The binder covered a patch of nicotinamide-nucleotide amidohydrolase PncC from Flavobacteriales made up of an exposed strand, the loop after it and a neighbouring helix. All structures were computed, and every verdict on binding came from prediction rather than measurement.

Target sequence: MNSIELQKKLLEYISKSLMSTDETISIVESVTSGCLQLAFSQMPNASLFYKGGMTAYTILEKVRLLNVDREEAEECNCVSENITEVMALNVAKLFESDWSIATTGYCLPIRNSEYKIFAYFSFAYKGEVILTKKLELHPKTQALNAQLYYTEFILGCFKSEINKMLILK

Starting minibinder, 81 residues: SDKEEAKELLEEADDETLREIVREAKEAAGIEDDEDEEDEDFTFGYPPDDEEDVFYLFSGGYMFQMEASELLRIVKRVLNR

Structure prediction before any mutation:
């Protein structure tokens, strides 16, 4: 891998923030296929806050494991704001975590994506969705790099959201 | 809009032009180039249609944002030389 590795400062900040409130997090990913889970496992003291995660890759597994609505998933190939939000809410229930992150999207410019590369991601906190965003990348982005760029962007946004929660207290 | 125009131009540009745009954007952001001769991975992140008037740039381990109007000026300068 070239120089696109995750920043240690970002991982350390998230670790300290979660430990400061004794809160936990779980992960569900599709498009990033383990990159977010890897990032959380690399954080200092991960066992104190990282409950675990899963990759739910297919429509059937999102329906079966995360109670995603089958008809909606089939209409959008599981790539929508609402499906991502449902995944975030339900992975948090499954792992009994305070926080969760979910993501769905595309790493390849295919017909189903209208030849675009984009992902949705969603953060849930204590049973509520607090952020849902979309990131689109240049269509020439290499697939592995897209997974890593999504992961880096999602973690940057998560740092920002957890910081907002700390300030509001 | 500036972001629609910049996005269209970025998607039409060839790889050499895109690399030059990234180099100029990094310079405008005050980011020093480490080594600029090999093919470092980069890409552009596009804002949601109705939320933000910025672009995200991923290059050489950096992730930073730039106003769409500023990026559009850079893109036009590189294309027009």
């Amino acid at each position: 891998m070239n120089s696109i590795e995750l920043q240690k400062k970002l991982l350390e900040y998230i670790s300290k923030s979660l430990m400061s409130t004794d809160e936990t997090i779980s992960i569900v990913e599709s498009v990033t296929s383990g990159c977010l889970q890897l990032a959380f496992s690399q954080m200092p003291n991960a066992s104190l806050f990282y409950k675990g995660g899963m990759t739910a890759y297919t429509i059937l597994e999102k329906v079966r494991l995360l109670n995603v609505d089958r008809e909606e998933a089939e209409e959008c190939n599981c790539v929508s704001e609402n499906i991502t939000e449902v995944m975030a809410l339900n992975v948090a229930k499954l792992f009994e975590s305070d926080w969760s992150i979910a993501t769905t999207g595309y790493c390849l410019p295919i017909r189903n994506s209208e030849y675009k590369i984009f992902a949705y991601f969603s953060f849930a906190y204590k049973g509520e969705v607090i952020l849902t965003k979309k990131l689109e990348l240049h269509p020439k982005t290499q697939a592995l790099n897209a997974q890593l760029y999504y992961t880096e962007f999602i973690l940057g946004c998560f740092k920002s959201e957890i910081n907002k929660m700390l300030i509001l207290k | 809009s500036d972001k629609e125009e910049a996005k269209e131009l970025l998607e039409e540009a060839d790889d050499e032009t895109l690399r030059e745009i990234v180099r100029e954007a990094k310079e405008a952001a005050g980011i020093e180039d480490d080594e600029d001769e090999e093919d470092e991975d980069f890409t552009f992140g596009y804002p949601p249609d109705d939320e933000e008037d910025v672009f995200y740039l991923f290059s050489g381990g950096y992730m930073f944002q730039m106003e769409a109007s500023e990026l559009l000026r850079i893109v036009k300068r590189v294309l027009n030389r």

On the target, the strand ran from Lys133 to Leu137, the loop from His138 to Thr141, and the helix presented Asn145, Tyr149, Glu152 and Phe153. Each candidate was built on and compared with the reference, the best design up to that point.

## Candidate 1: T43I+G45S+G60R+M63S

In the binder's first strand, Thr43 hydrogen-bonded to target Thr141 and leaned on Tyr149, while Gly45 skimmed the target strand. Binder Gly60 grazed target Ser3, and Met63 lay against target Glu152 and Phe153.

Predicted binding deteriorated sharply. Ile43 added contact with target Leu137 but could not form the hydrogen bond, Ser63 no longer reached target Phe153, and Ser45 and Arg60 made only faint contacts. Either loss may have mattered, though neither was isolated.

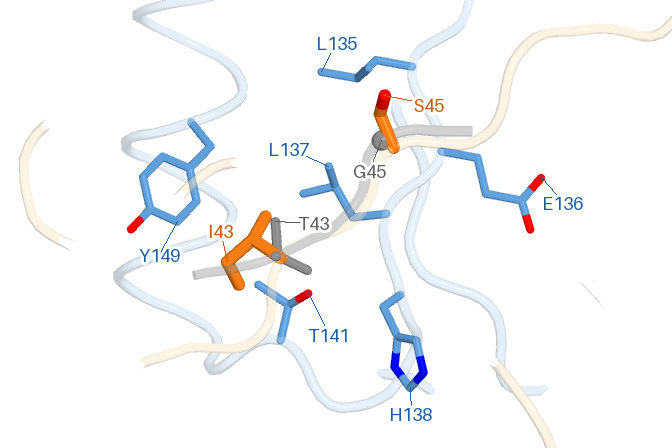
T43I and G45S near target Leu137, Thr141 and Tyr149, with old side chains gray, new ones orange and target residues blue. In every panel, a dashed line is a polar contact in that particular model; the text goes by what most predictions agree on, which may be fewer bonds.

## Candidate 2: L10V

Leu10, in the binder's first helix, hydrogen-bonded through its backbone to target His138.

The variant's predicted affinity stayed about level with the reference. Val10 kept the bond, as expected for a main-chain interaction. Binder Asp15 lost its salt bridge to target Lys140 at no evident cost.

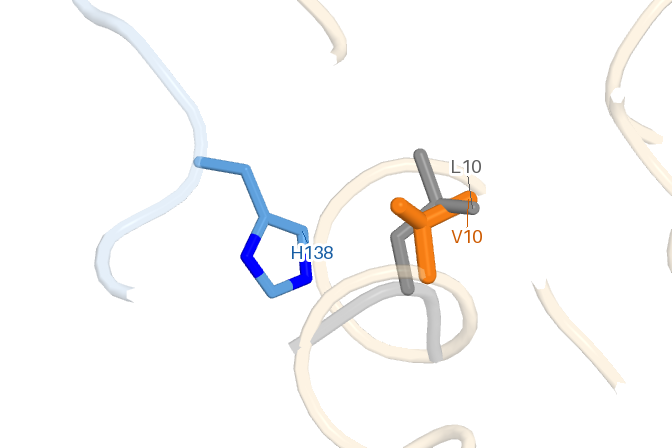
L10V beside target His138.

## Candidate 3: E11N+F42N+Y46E+P48I

Binder Glu11 rested on target Pro139, near the like-charged Glu136. Binder Tyr46 paired backbones with target Glu136 and lay across it, Leu137 and His138. Binder Phe42 and Pro48 brushed target Tyr149 and Lys134, respectively.

Modeling suggested that the binder lost much of its affinity. Glu46 kept the backbone pairing but gave up the ring's packing and put a negative charge beside target Glu136. That plausibly outweighed Ile48's new backbone bond to target Lys134, although the other mutations could have contributed.

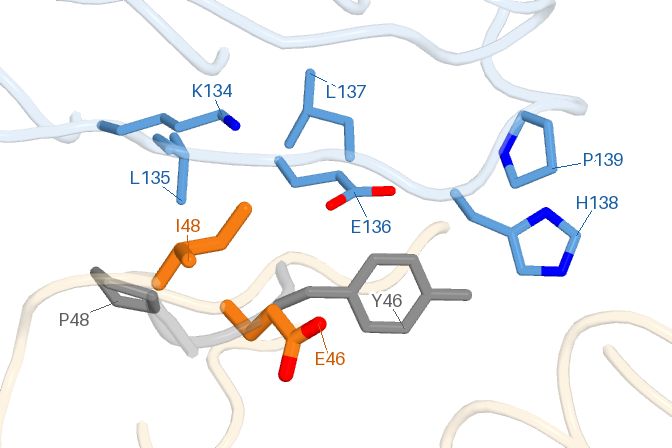
Y46E and P48I along target Lys134 to Pro139.

## Candidate 4: Y62L

Tyr62, in the binder's third strand, had no lasting contact with the target.

In predicted binding, Y62L left the binder on par with the reference. Leu62 only grazed target Glu152, suggesting a position at the margin of the interface.

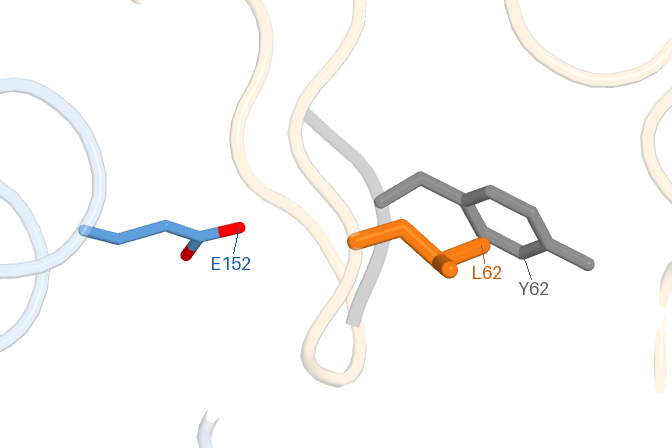
Y62L near target Glu152.

## Candidate 5: M63F

Binder Met63 sat against Glu152 and Phe153 on the target helix.

The mutation was predicted to be affinity-neutral. Phe63 covered the same residues, so one large hydrophobic side chain apparently stood in for another.

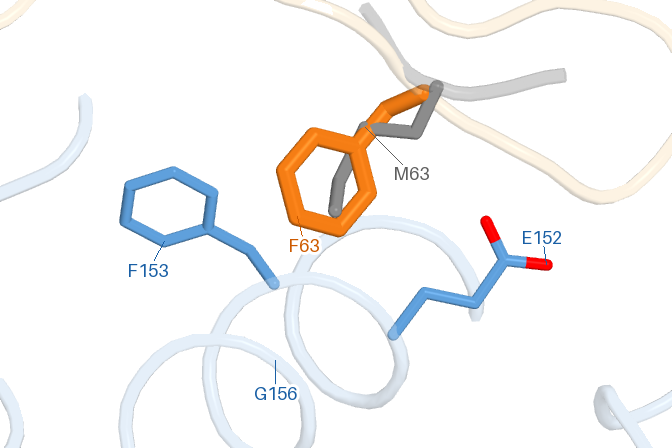
M63F with target Glu152, Phe153 and Gly156.

## Candidate 6: D41S+T43S+Y46H+F58V

Binder Asp41 and Thr43 hydrogen-bonded to target Asn145 and Thr141, respectively. Binder Tyr46 lined the target strand, and Phe58 nestled against target Tyr149 and Phe153.

Computed binding deteriorated greatly, and the binder could not be placed reliably, leaving no contacts to interpret. Shrinking several interface side chains together may have removed too much packing.

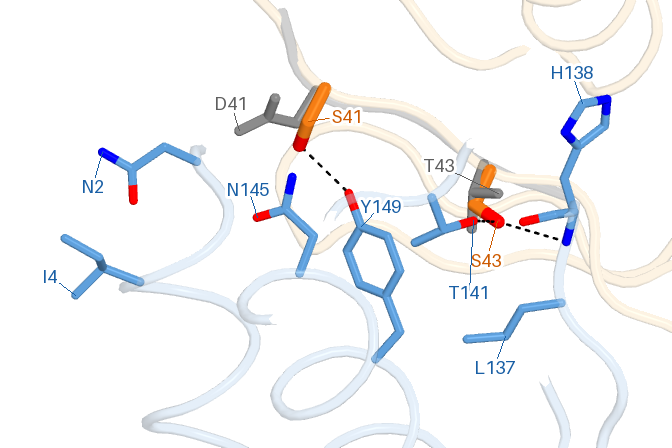
T43S and D41S with target Thr141, Asn145 and Tyr149.

## Candidate 7: D14N

Asp14, in a binder loop, made glancing contact with target Lys140.

The variant's modelled affinity stayed roughly level with the reference. Asn14 touched the lysine just as lightly, so the negative charge probably contributed little.

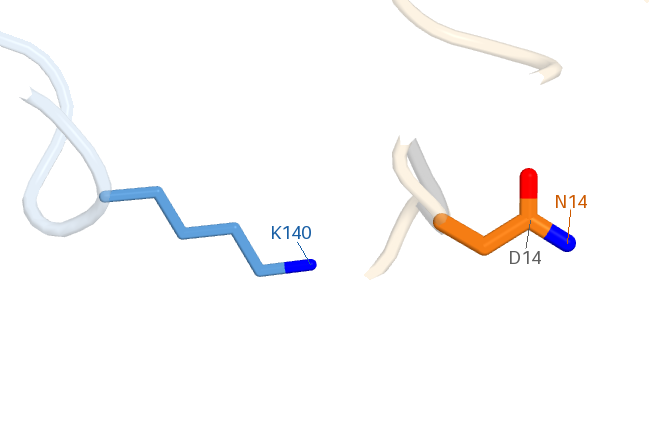
D14N beside target Lys140.

## Candidate 8: L10M+F42L+Y56L+M63L

Binder Leu10 made its backbone bond to target His138, and Phe42 brushed target Tyr149. Binder Tyr56 and Met63 both pressed on target Phe153.

Modeling pointed to a large loss of affinity. Met10 kept the bond, Leu42 grazed the target loop, and Leu56 and Leu63 still reached target Phe153, but binder Phe58 lost touch with it. The leucines may have fitted that ring less well, though the largely preserved contacts did not explain so large a drop.

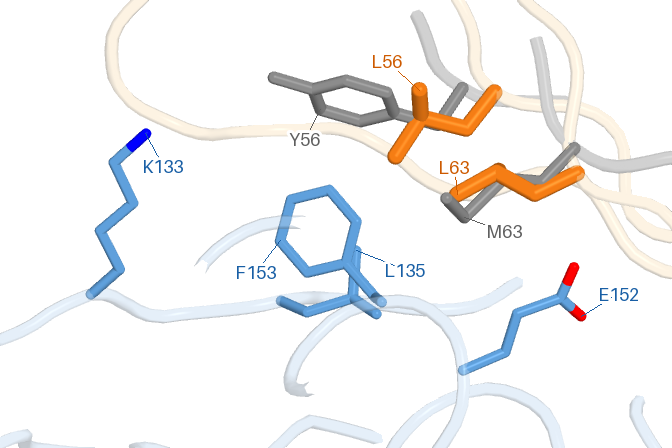
M63L and Y56L around target Leu135, Glu152 and Phe153.

## Candidate 9: P48R

Pro48, in the loop after the binder's first strand, lightly touched target Lys134.

P48R was predicted to bind about as well as the reference. Arg48 lay along target Lys134 and formed a salt bridge with target Glu81. Exposed ion pairs often yield little once the cost of shedding water is paid, which may have applied here.

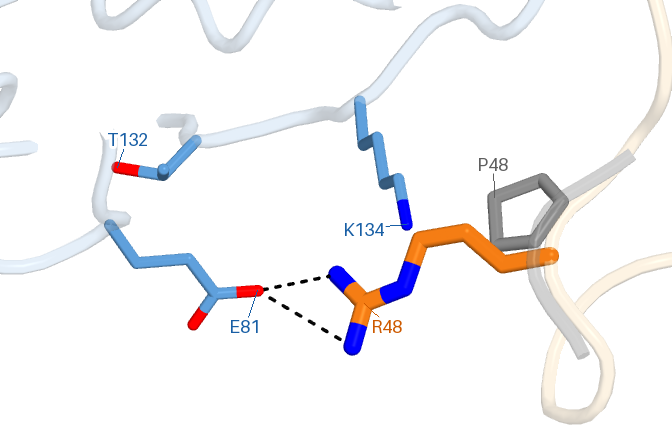
P48R with target Glu81, Thr132 and Lys134.

## Candidate 10: E11G+D14K+F42Y+F58L

Binder Glu11 rested on target Pro139, and Phe58 on target Tyr149 and Phe153. Binder Asp14 and Phe42 skimmed target Lys140 and Tyr149, respectively.

The set was predicted to be strongly affinity-reducing. Gly11 lost contact with target Pro139, Leu58 reached Tyr149 but not Phe153, and binder Met63 no longer packed against target Glu152. Lys14 and Tyr42 stayed peripheral. Thinner packing at both the target's loop and helix was a likely cause.

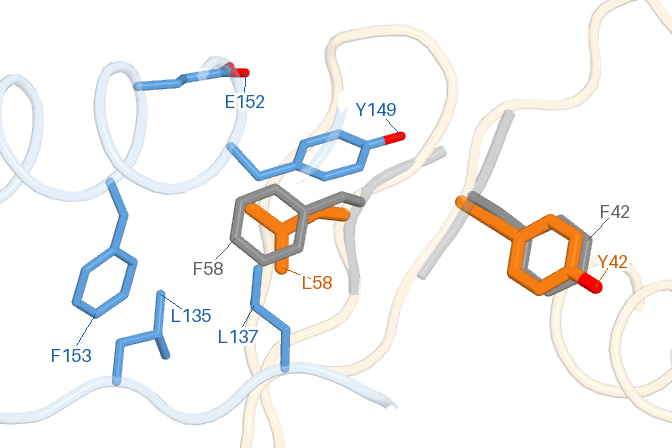
F58L and F42Y near target Leu137, Tyr149 and Phe153.

## Candidate 11: P47I

Pro47, just beyond the binder's first strand, made no persistent contact with the target.

Predicted binding improved, and this candidate became the reference. Ile47 reached target Phe153, probably helping by burying more of that hydrophobic ring. Binder Tyr46 traded its packing against target Leu137 and His138 for another hydrogen bond to Glu136, which binder Pro48 now also contacted.

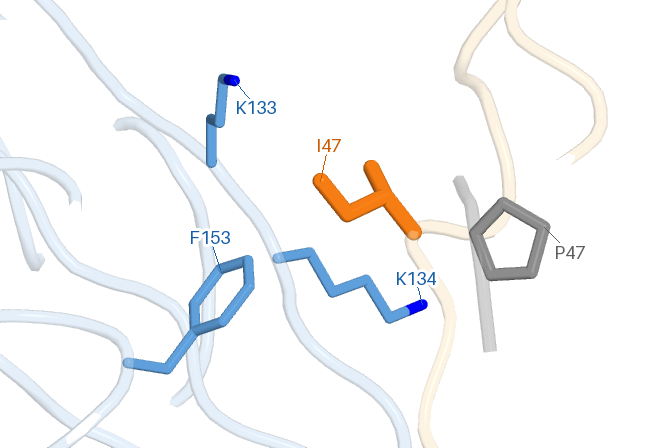
P47I with target Lys133, Lys134 and Phe153.

## Candidate 12: E11Y

In the reference, now carrying P47I, binder Glu11 still lay on target Pro139 and close to the negative charge of target Glu136.

The variant's predicted affinity remained near that of the reference, so E11Y was not kept at this step. Tyr11 hydrogen-bonded to target Glu136 and lay against His138 and Pro139, while binder Leu18 also met His138. Binder Lys7 lost its salt bridge to target Glu136, perhaps cancelling the benefit.

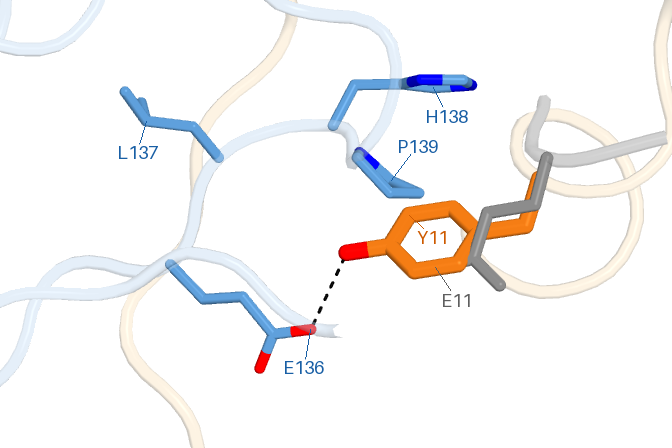
E11Y beside target Glu136, His138 and Pro139.

## Candidate 13: L10D+I47E+G61H+Y62W

Binder Leu10 held its backbone bond to target His138, and Ile47 sat on target Phe153. Binder Gly61 skimmed target Ser3 and Glu152, and Tyr62 skimmed target Leu6.

Modeling suggested that the binder lost a great deal of affinity. Asp10 lost the backbone bond, His61 met target Leu6, and Trp62 stayed marginal. Glu47 formed a salt bridge with target Lys133 but laid a charged side chain against Phe153. The new acids were plausible culprits, though neither was tested alone.

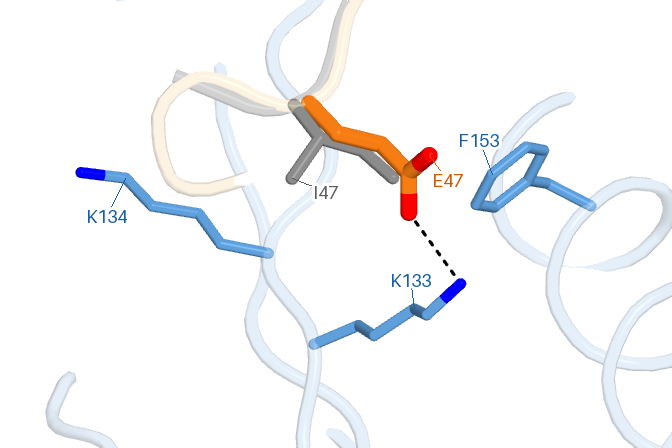
I47E with target Lys133, Lys134 and Phe153.

## Candidate 14: E11Y+D33V+D41P+F55W

Binder Glu11 lay by target Glu136 and Pro139, and Asp41 hydrogen-bonded to target Asn145. Binder Asp33, in a loop, and Phe55, in the second strand, had no stable target contacts.

In predicted binding, this candidate was superior to the reference and replaced it. Tyr11 repeated its earlier contacts and added a hydrogen bond to the backbone of target Leu137. Pro41 touched target Asn145 without the hydrogen bond, while Val33 and Trp55 stayed off the target.

Since E11Y alone had been neutral, the gain appeared to need at least one of the other mutations. Proline may have stiffened the loop leading into the binder's first strand, but the contacts did not settle the cause.

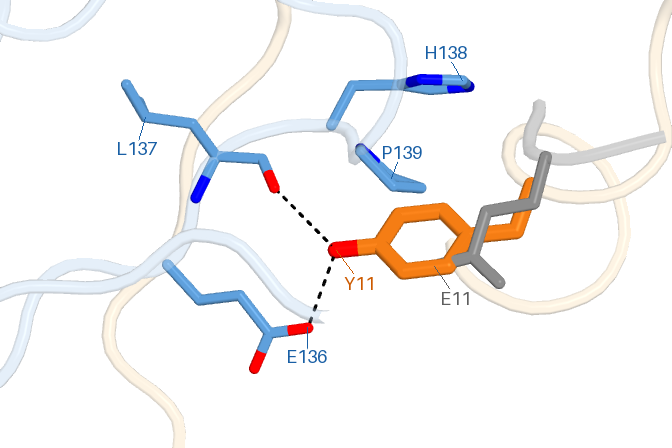
E11Y with target Glu136, Leu137, His138 and Pro139.

## Candidate 15: K7Y+Y11W+Y46P+I47V

Binder Lys7 lay near the like-charged target Lys116, and Tyr11 bonded to target Glu136 and Leu137. Binder Tyr46 paired with target Glu136, and Ile47 lay against target Lys134 and Phe153.

The set was predicted to reduce affinity severely, and no trustworthy bound arrangement emerged. Proline lacks a backbone amide hydrogen, so Y46P may have broken the strand pairing. Trp11 also lacked tyrosine's hydroxyl, and the effects could not be separated.

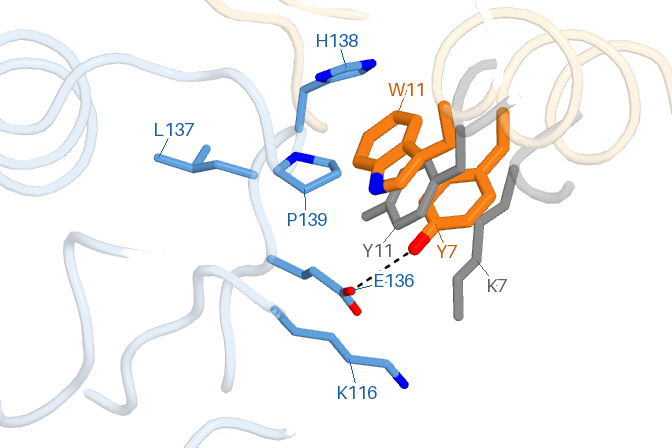
Y11W and K7Y with target Lys116, Glu136, His138 and Pro139.

## The resulting design

Candidate 14 was the best overall, carrying E11Y+D33V+D41P+P47I+F55W. It was predicted to bind better than the starting design, with a confidently modelled interface.

Final sequence: SDKEEAKELLYEADDETLREIVREAKEAAGIEVDEDEEDEPFTFGYIPDDEEDVWYLFSGGYMFQMEASELLRIVKRVLNR

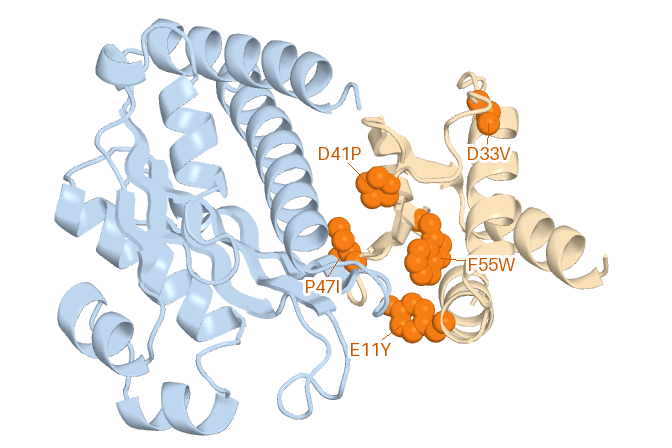
The final complex, with the target pale blue, the binder pale orange and side chains that differ from the start as orange spheres.

## What the target wants

The predictions favored a binder strand that paired through the backbones of Phe44 and Tyr46 with target His138 and Glu136, with Thr43 hydrogen-bonded to target Thr141. They also favored hydrophobic cover over target Tyr149 and Phe153: aromatics at binder positions 56 and 58, methionine or phenylalanine at 63, and isoleucine at 47, the only mutation to help on its own.

At the target loop, binder Leu10 and Ala13 supplied backbone bonds, and Tyr11 suited His138 and Pro139, though tyrosine there and proline at 41 were favored only within a combination. Binder positions 10, 14, 48 and 62 each tolerated a single mutation, and the added salt bridge from 48 brought no predicted gain.

The changes to avoid were acids at binder positions 10, 46 and 47, proline at 46, replacement of Thr43, and smaller side chains at 56, 58 and 63. Each was tested only alongside other mutations, so the predictions argued against those combinations more firmly than against any one member.